# Side-chain choices in a minibinder for colicin-D immunity protein

The starting design is a 90-residue minibinder that rests its second and third helices against a mostly helical face of colicin-D immunity protein, from Gammaproteobacteria. All structures and binding outcomes here are computed predictions, not laboratory measurements.

Target sequence: MSKIKLIELGKDFLNKKITADDFVSNIVLARRELYGVEEPNKDINHCGGELFIIADCYNPEPDRESYELDEAGLRNEVRATLEKFKLL

Starting design: SEAERMLGEAREEAAALLYRAVVETGSKKVLKYVFFEASVAFLSYAERVVEAVKERHPGDKELVDSVEASAHKALNALIDVYNYLADLLN

Predicted starting complex, target first:
């Protein structure tokens, strides 16, 4: 199992192949399967970590905290992060 | 290196905040907020550490790469601690 899966989930979300809810739940599941896995590519490793932090901030409900993201915010942050690491 | 030690210590301090949130509150909501704050602070600090290394050692690509890798490992270790603690509260 490779941390590239986290990047692919982000791309699938941006391409509307999966929903925001699916992206977030799949990031969590993939992270659990990847526990203890070393990733030699530092950009993939760091990008995957930032995607998790971004996903953890997703809250679709109106009671979201100021630091939390709605779907539009989630999409913008996922795009910006993948672009930052040149993985788009 | 001193930079790598500093990053390790920052990760330990961030993890301690997560542990304290669990022990003192038992609240997943509090743990989630503390994780957001700690991870953002760590990322900001790590960026400053990496930039300082680039300024003090311009052209030492091996050192810069090693410090960046250490920052990336530290971030991912913090996330693993968070997920472990979040699972304890389920």
């Amino acid at each position: 199992m490779s941390k590239i899966k986290l990047i692919e989930l982000g791309k699938d979300f941006l391409n509307k192949k999966i929903t925001a809810d699916d992206f977030v739940s799949n990031i969590v599941l993939a992270r659990r399967e990847l526990y203890g896995v070393e990733e030699p590519n530092k950009d993939i490793n760091h990008c995957g970590g930032e995607l998790f932090i971004i996903a953890d901030c997703y809250n679709p409900e109106p009671d979201r905290e100021s630091y939390e993201l709605d779907e539009a915010g989630l999409r913008n942050e996922v795009r910006a992060t993948l672009e930052k690491f040149k993985l788009l | 290196s001193e930079a790598e030690r500093m990053l390790g210590e920052a990760r330990e301090e961030a993890a301690a905040l997560l542990y304290r949130a669990v022990v003192e509150t038992g609240s997943k909501k509090v743990l989630k907020y503390v994780f957001f704050e700690a991870s953002v602070a760590f990322l900001s600090y790590a960026e400053r550490v990496v930039e300082a290394v680039k300024e003090r050692h311009p052209g030492d690509k091996e050192l810069v790469d090693s410090v960046e890798a250490s920052a990336h490992k530290a971030l991912n270790a913090l996330i693993d601690v968070y997920n472990y603690l979040a699972d304890l509260l389920n």

Binder helix 2 sets aromatic side chains against the target's Phe52, Ile53, Cys57 and Tyr67. Helix 3 runs from the target's Lys42 past Gly49 and Phe52 to Arg31 and Arg32. Each round makes one mutation in the best design so far and is judged against it.

## Round 1: Lys32→Tyr

Lys32, on binder helix 2, forms a salt bridge with target Glu68 and a hydrogen bond to the backbone of target Asp56. What does tyrosine do here?

Result: The mutation is predicted to diminish binding sharply and is dropped. No reliable bound arrangement emerges, but losing the charge that pairs with target Glu68 is a plausible cause.

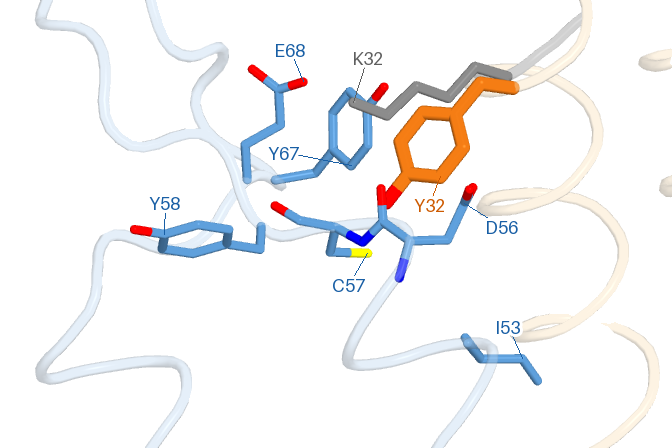
Lys32→Tyr overlaid on the earlier design's pose, with the old side chain gray, the new one orange, and target residues including Asp56 and Glu68 blue. Dashes in these pictures mark polar contacts in a single prediction; the description keeps to bonds found in a majority of the models.

## Round 2: Asp80→Leu

On binder helix 3, Asp80 pairs with target Arg31 and leans against target Tyr35. How does leucine compare?

Result: This variant is expected to be a much weaker binder, with no dependable placement, so Asp80 stays. Leucine probably leaves the arginine without a countercharge.

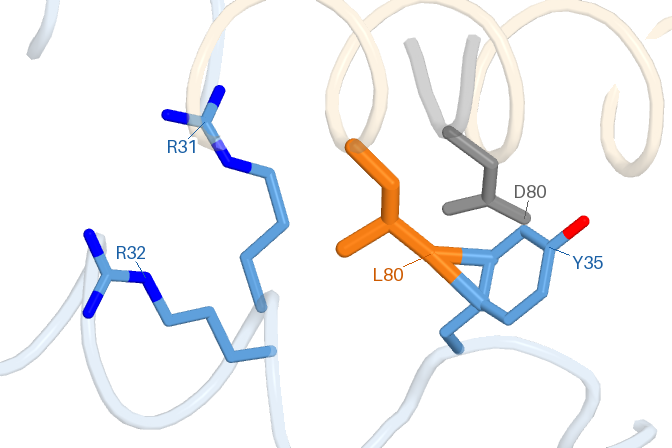
Asp80→Leu beside target Arg31, Arg32 and Tyr35.

## Round 3: Asn76→Leu

Asn76, on binder helix 3, makes hydrogen bonds to the target's Arg31 and Asn45. What follows from a nonpolar side chain of similar size?

Result: The design is predicted to bind far more weakly, and Asn76 is retained. The pose is uncertain, but leucine cannot supply the amide's hydrogen bonds, which likely explains the loss.

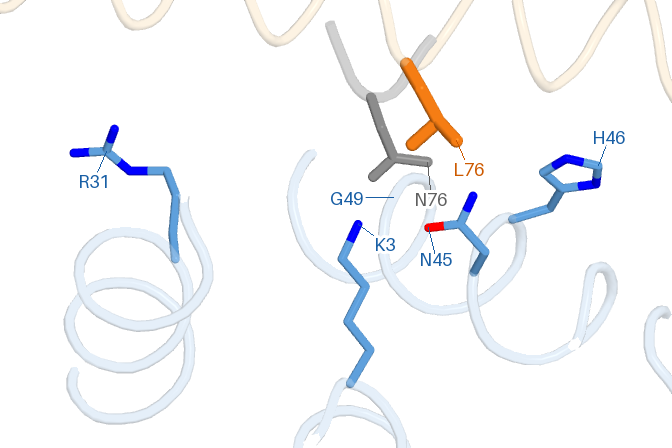
Asn76→Leu among target Arg31, Asn45, His46 and Gly49.

## Round 4: Asp80→Glu

What if the binder's Asp80, which meets target Arg31 and Tyr35, keeps its charge but grows by one carbon?

Result: Glutamate is also predicted to diminish binding greatly, leaving no trustworthy pose, and is discarded. Taken with leucine, this suggests that the site needs both negative charge and aspartate's short reach.

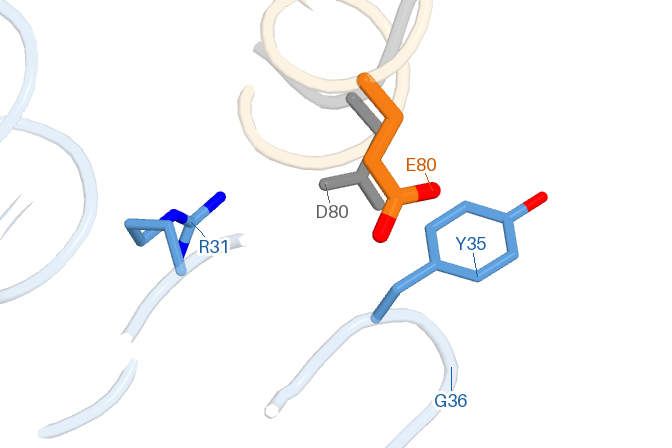
Asp80→Glu near target Arg31, Tyr35 and Gly36.

## Round 5: Ser39→Tyr

Ser39, on binder helix 2, lies against target Ile53. How does a large ring fare there?

Result: The variant is expected to be a far weaker binder and cannot be placed with confidence. Tyrosine may be too bulky for the gap, and serine remains.

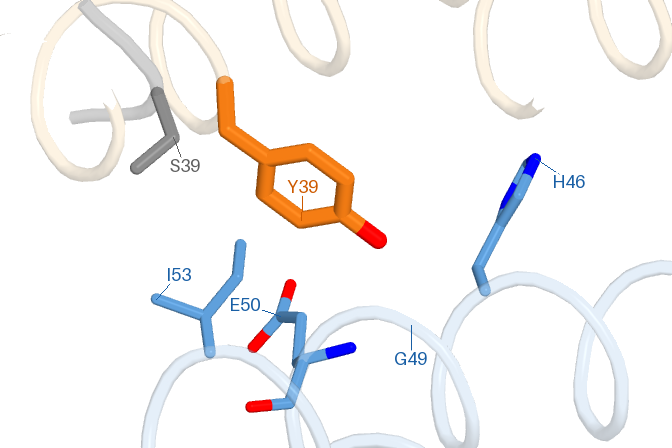
Ser39→Tyr with target His46, Gly49, Glu50 and Ile53.

## Round 6: His72→Phe

His72, on binder helix 3, touches target Lys42 and His46 and hydrogen-bonds to that lysine's backbone. What does a nonpolar ring change?

Result: Predicted binding is about the same, so histidine stays. Phenylalanine touches both neighbors without the hydrogen bond, implying that this bond adds little.

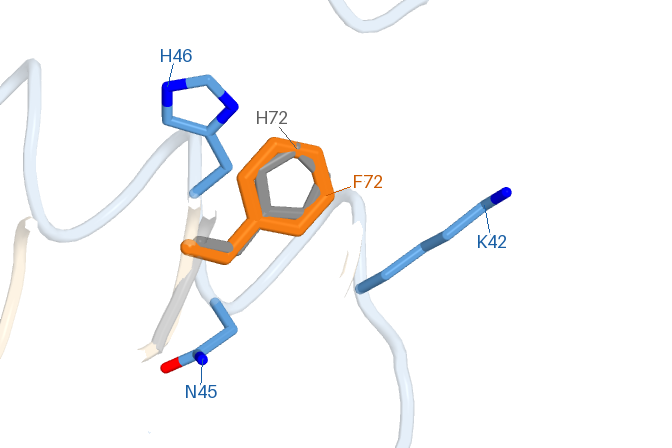
His72→Phe facing target Lys42, Asn45 and His46.

## Round 7: Asn83→Phe

Late in binder helix 3, Asn83 contacts target Phe52. What happens with phenylalanine?

Result: The mutation is predicted to boost binding and is carried forward. The ring reaches the target's Val28, Arg31 and Arg32 as well as Phe52, probably burying more nonpolar surface.

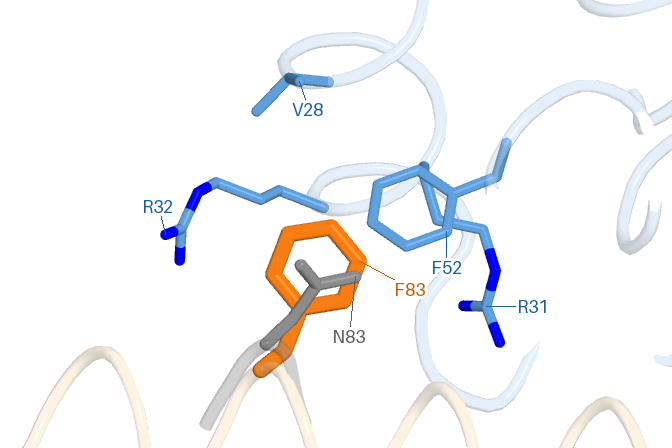
Asn83→Phe among target Val28, Arg31, Arg32 and Phe52.

## Round 8: Phe83→Met

The binder's Phe83 now touches target Val28, Arg31, Arg32 and Phe52. How does flexible methionine compare?

Result: The variant is predicted to bind more tightly and becomes the best design so far. Met83 touches only target Arg31 and Phe52, and a salt bridge from binder Glu47 to target Lys84 disappears. The contacts do not explain the gain, though a pliable hydrophobic chain may fit more comfortably.

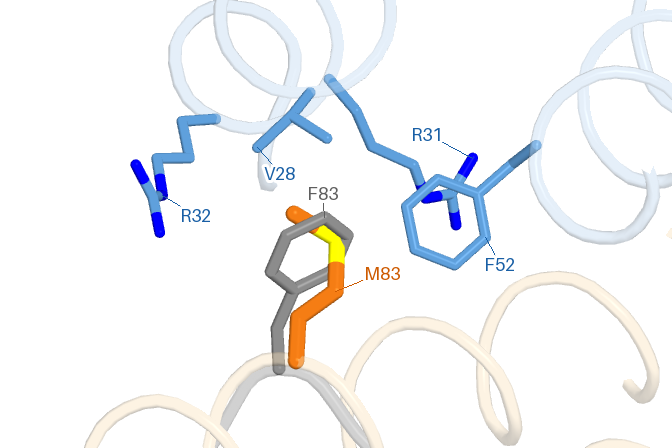
Phe83→Met with target Val28, Arg31, Arg32 and Phe52.

## Round 9: His72→Gly

In the current design, binder His72 lies against target Lys42 and His46, hydrogen-bonding to the latter. What if its side chain is removed?

Result: This design is expected to be a stronger binder, and Gly72 is kept. Glycine only grazes target Asn45 and His46. Binder Ala69 now meets target Lys42, binder Asp65 trades its salt bridge with that lysine for simple contact, and binder Leu75 reaches target Ile53. Since the two rings performed alike, shedding bulk may let the helix settle more snugly.

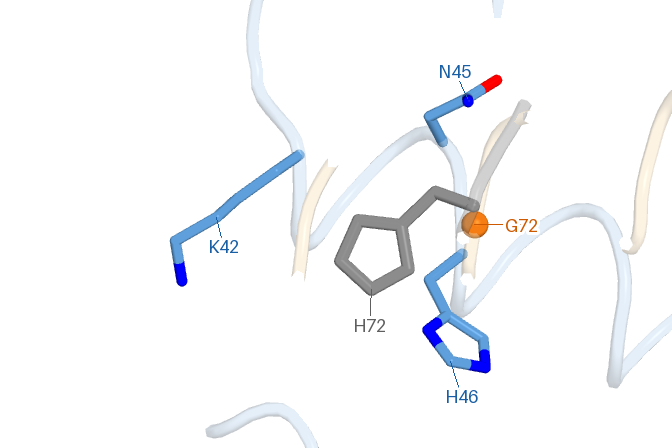
His72→Gly opposite target Lys42, Asn45 and His46.

## Round 10: Lys29→Asn

Lys29, on binder helix 2, pairs with target Glu65 in the starting design but now has no consistent partner. Does asparagine make a difference?

Result: Predicted binding is essentially unchanged, and lysine stays. Asparagine finds no lasting contact either, suggesting a peripheral position.

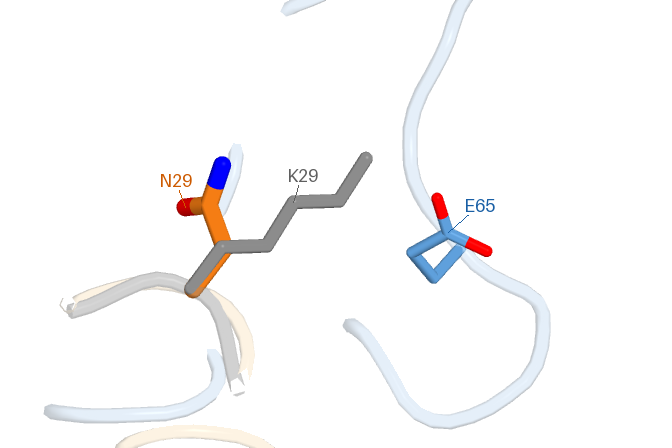
Lys29→Asn near target Glu65.

## Round 11: Leu75→Ile

Leu75, on binder helix 3, sits against target Gly49 and Ile53. What does shifting its branch point do?

Result: The variant is predicted to bind about as tightly and is not adopted. Ile75 keeps target Ile53 but loses Gly49, while binder Met83 gains target Arg32, so the changes may offset each other.

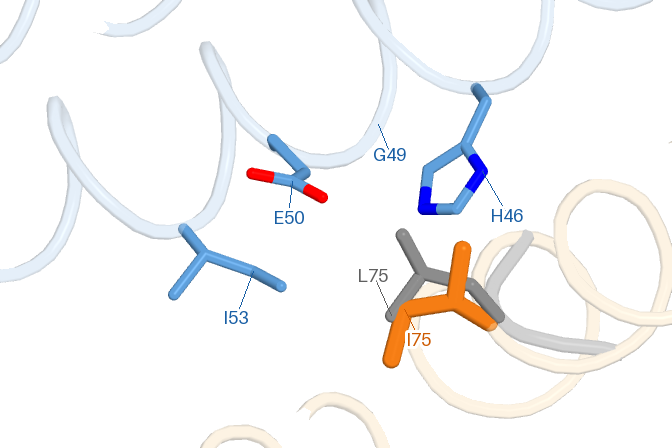
Leu75→Ile beside target His46, Gly49, Glu50 and Ile53.

## Round 12: Ile79→Lys

Ile79, on binder helix 3, nestles among target Arg31, Gly49, Phe52 and Ile53. How does lysine fare?

Result: The mutation is predicted to diminish binding severely and is rejected. No credible pose emerges, but burying a positive charge in a largely nonpolar site beside an arginine is probably costly.

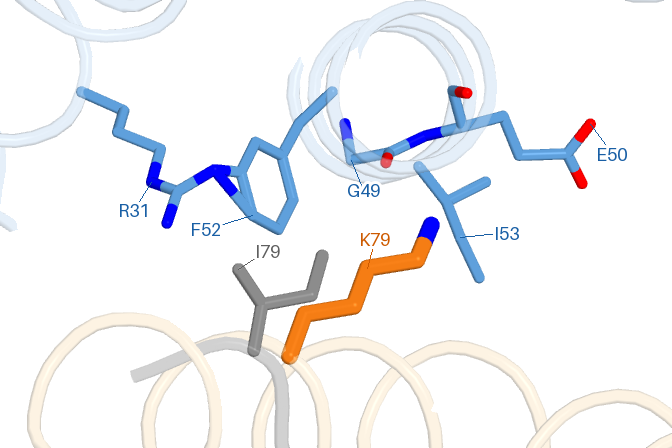
Ile79→Lys among target Arg31, Gly49, Phe52 and Ile53.

## Round 13: Asp65→Gly

Early in binder helix 3, Asp65 rests against target Lys42. What happens without its side chain?

Result: The design is expected to be a comparable binder, and aspartate remains. Glycine scarcely reaches the lysine, so that contact seems dispensable.

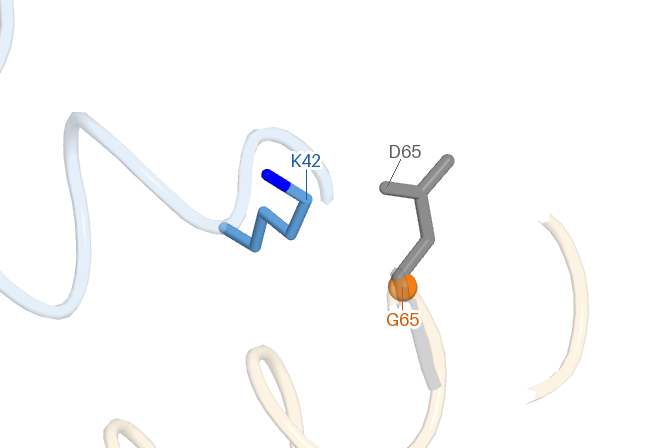
Asp65→Gly next to target Lys42.

## Round 14: Ala69→Ile

One turn along, the binder's Ala69 also meets target Lys42. What does a larger hydrophobic group do?

Result: Predicted binding holds level, so alanine stays. Isoleucine touches the same lysine, while binder Leu75 loses contact with target Ile53. The added bulk apparently finds no new partner.

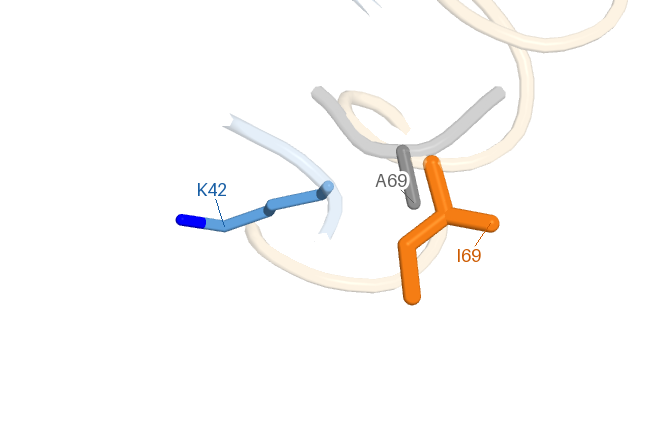
Ala69→Ile alongside target Lys42.

## Round 15: Tyr33→His

Tyr33, on binder helix 2, lies against Tyr67 in a target loop. How does a smaller ring compare?

Result: The variant is predicted to bind similarly, and tyrosine is retained. Histidine preserves the contact, suggesting that either flat ring serves.

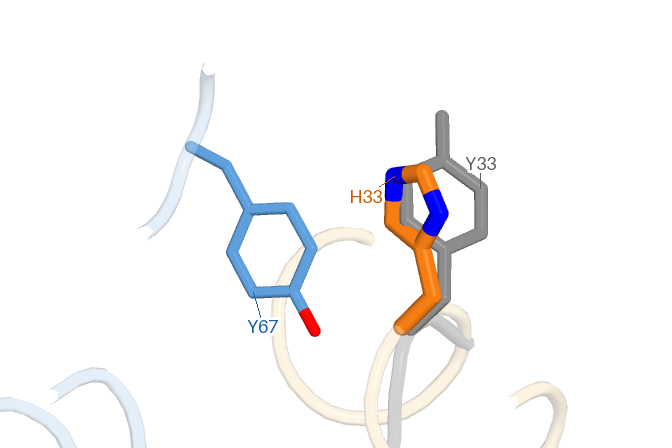
Tyr33→His beside target Tyr67.

## Round 16: Phe36→Tyr

Phe36, on binder helix 2, covers target Cys57 and Tyr67. Does adding a hydroxyl matter?

Result: The mutation is predicted to leave binding much as it is, so phenylalanine stays. Tyrosine keeps both contacts, and the shared ring presumably does the work.

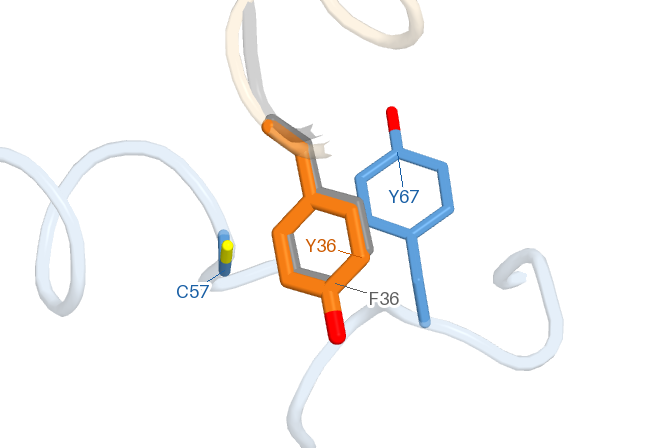
Phe36→Tyr with target Cys57 and Tyr67.

## Round 17: Lys73→Thr

Lys73, on binder helix 3, just brushes target Asn45. What does short, neutral threonine change?

Result: Expected binding is about equal, and the mutation is left out. Threonine's contact with that asparagine is just as faint, so neither side chain seems to contribute much.

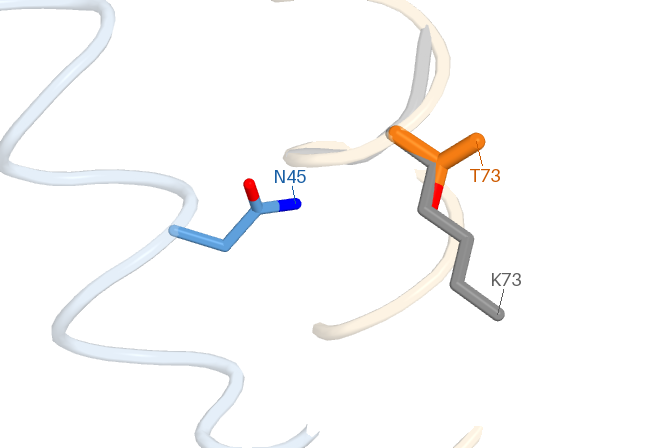
Lys73→Thr near target Asn45.

## Round 18: Lys29→Tyr

The binder's Lys29 still lacks a stable target contact. What happens with an aromatic side chain?

Result: The variant is predicted to bind about as well, and lysine remains. Tyrosine lies against target Glu65 and hydrogen-bonds to it, but this may merely replace bonds to water.

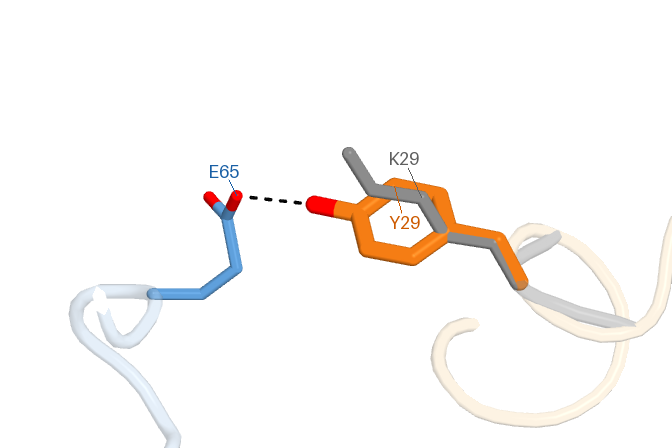
Lys29→Tyr next to target Glu65.

## Which design ranks highest?

The best design overall carries His72→Gly + Asn83→Met. It is predicted to bind far more tightly than the start, with a confidently modelled interface.

Final sequence: SEAERMLGEAREEAAALLYRAVVETGSKKVLKYVFFEASVAFLSYAERVVEAVKERHPGDKELVDSVEASAGKALNALIDVYMYLADLLN

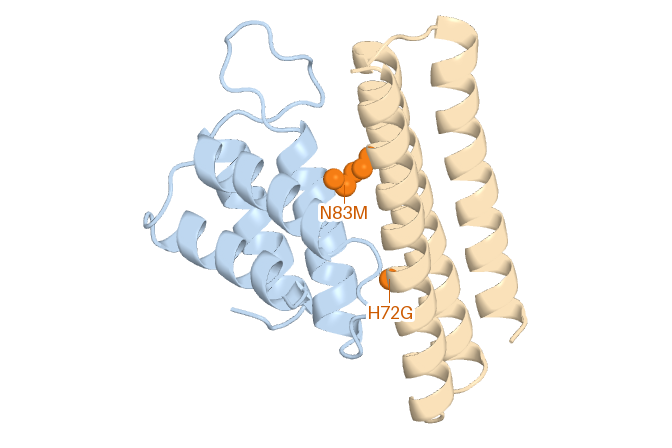
The final complex, with the target pale blue, the binder pale orange, and the His72→Gly + Asn83→Met sites as orange spheres.

## What does this target want from a binder?

The predictions favor a hydrophobic center over the target's Gly49, Phe52 and Ile53. The binder supplies Ile79, leucine or isoleucine at 75, and a nonpolar residue at 83, where methionine outranks phenylalanine and both outrank asparagine. Binder Phe35 and Tyr82 also cover this patch, though no round tests them.

Around that center, they favor precise polar partners: binder Asn76 for target Arg31 and Asn45, short acidic Asp80 for target Arg31, and positive Lys32 for target Glu68 and the Asp56 backbone. Small residues suit binder position 39, where serine beats tyrosine, and position 72, where glycine beats both rings. Binder positions 29, 33, 36, 65, 69 and 73 tolerate the substitutions tried without clear benefit.

The changes to avoid in the binder, by these predictions, are lysine at 79, tyrosine at 32 or 39, leucine at 76 or 80, and even the modest lengthening of Asp80 to glutamate.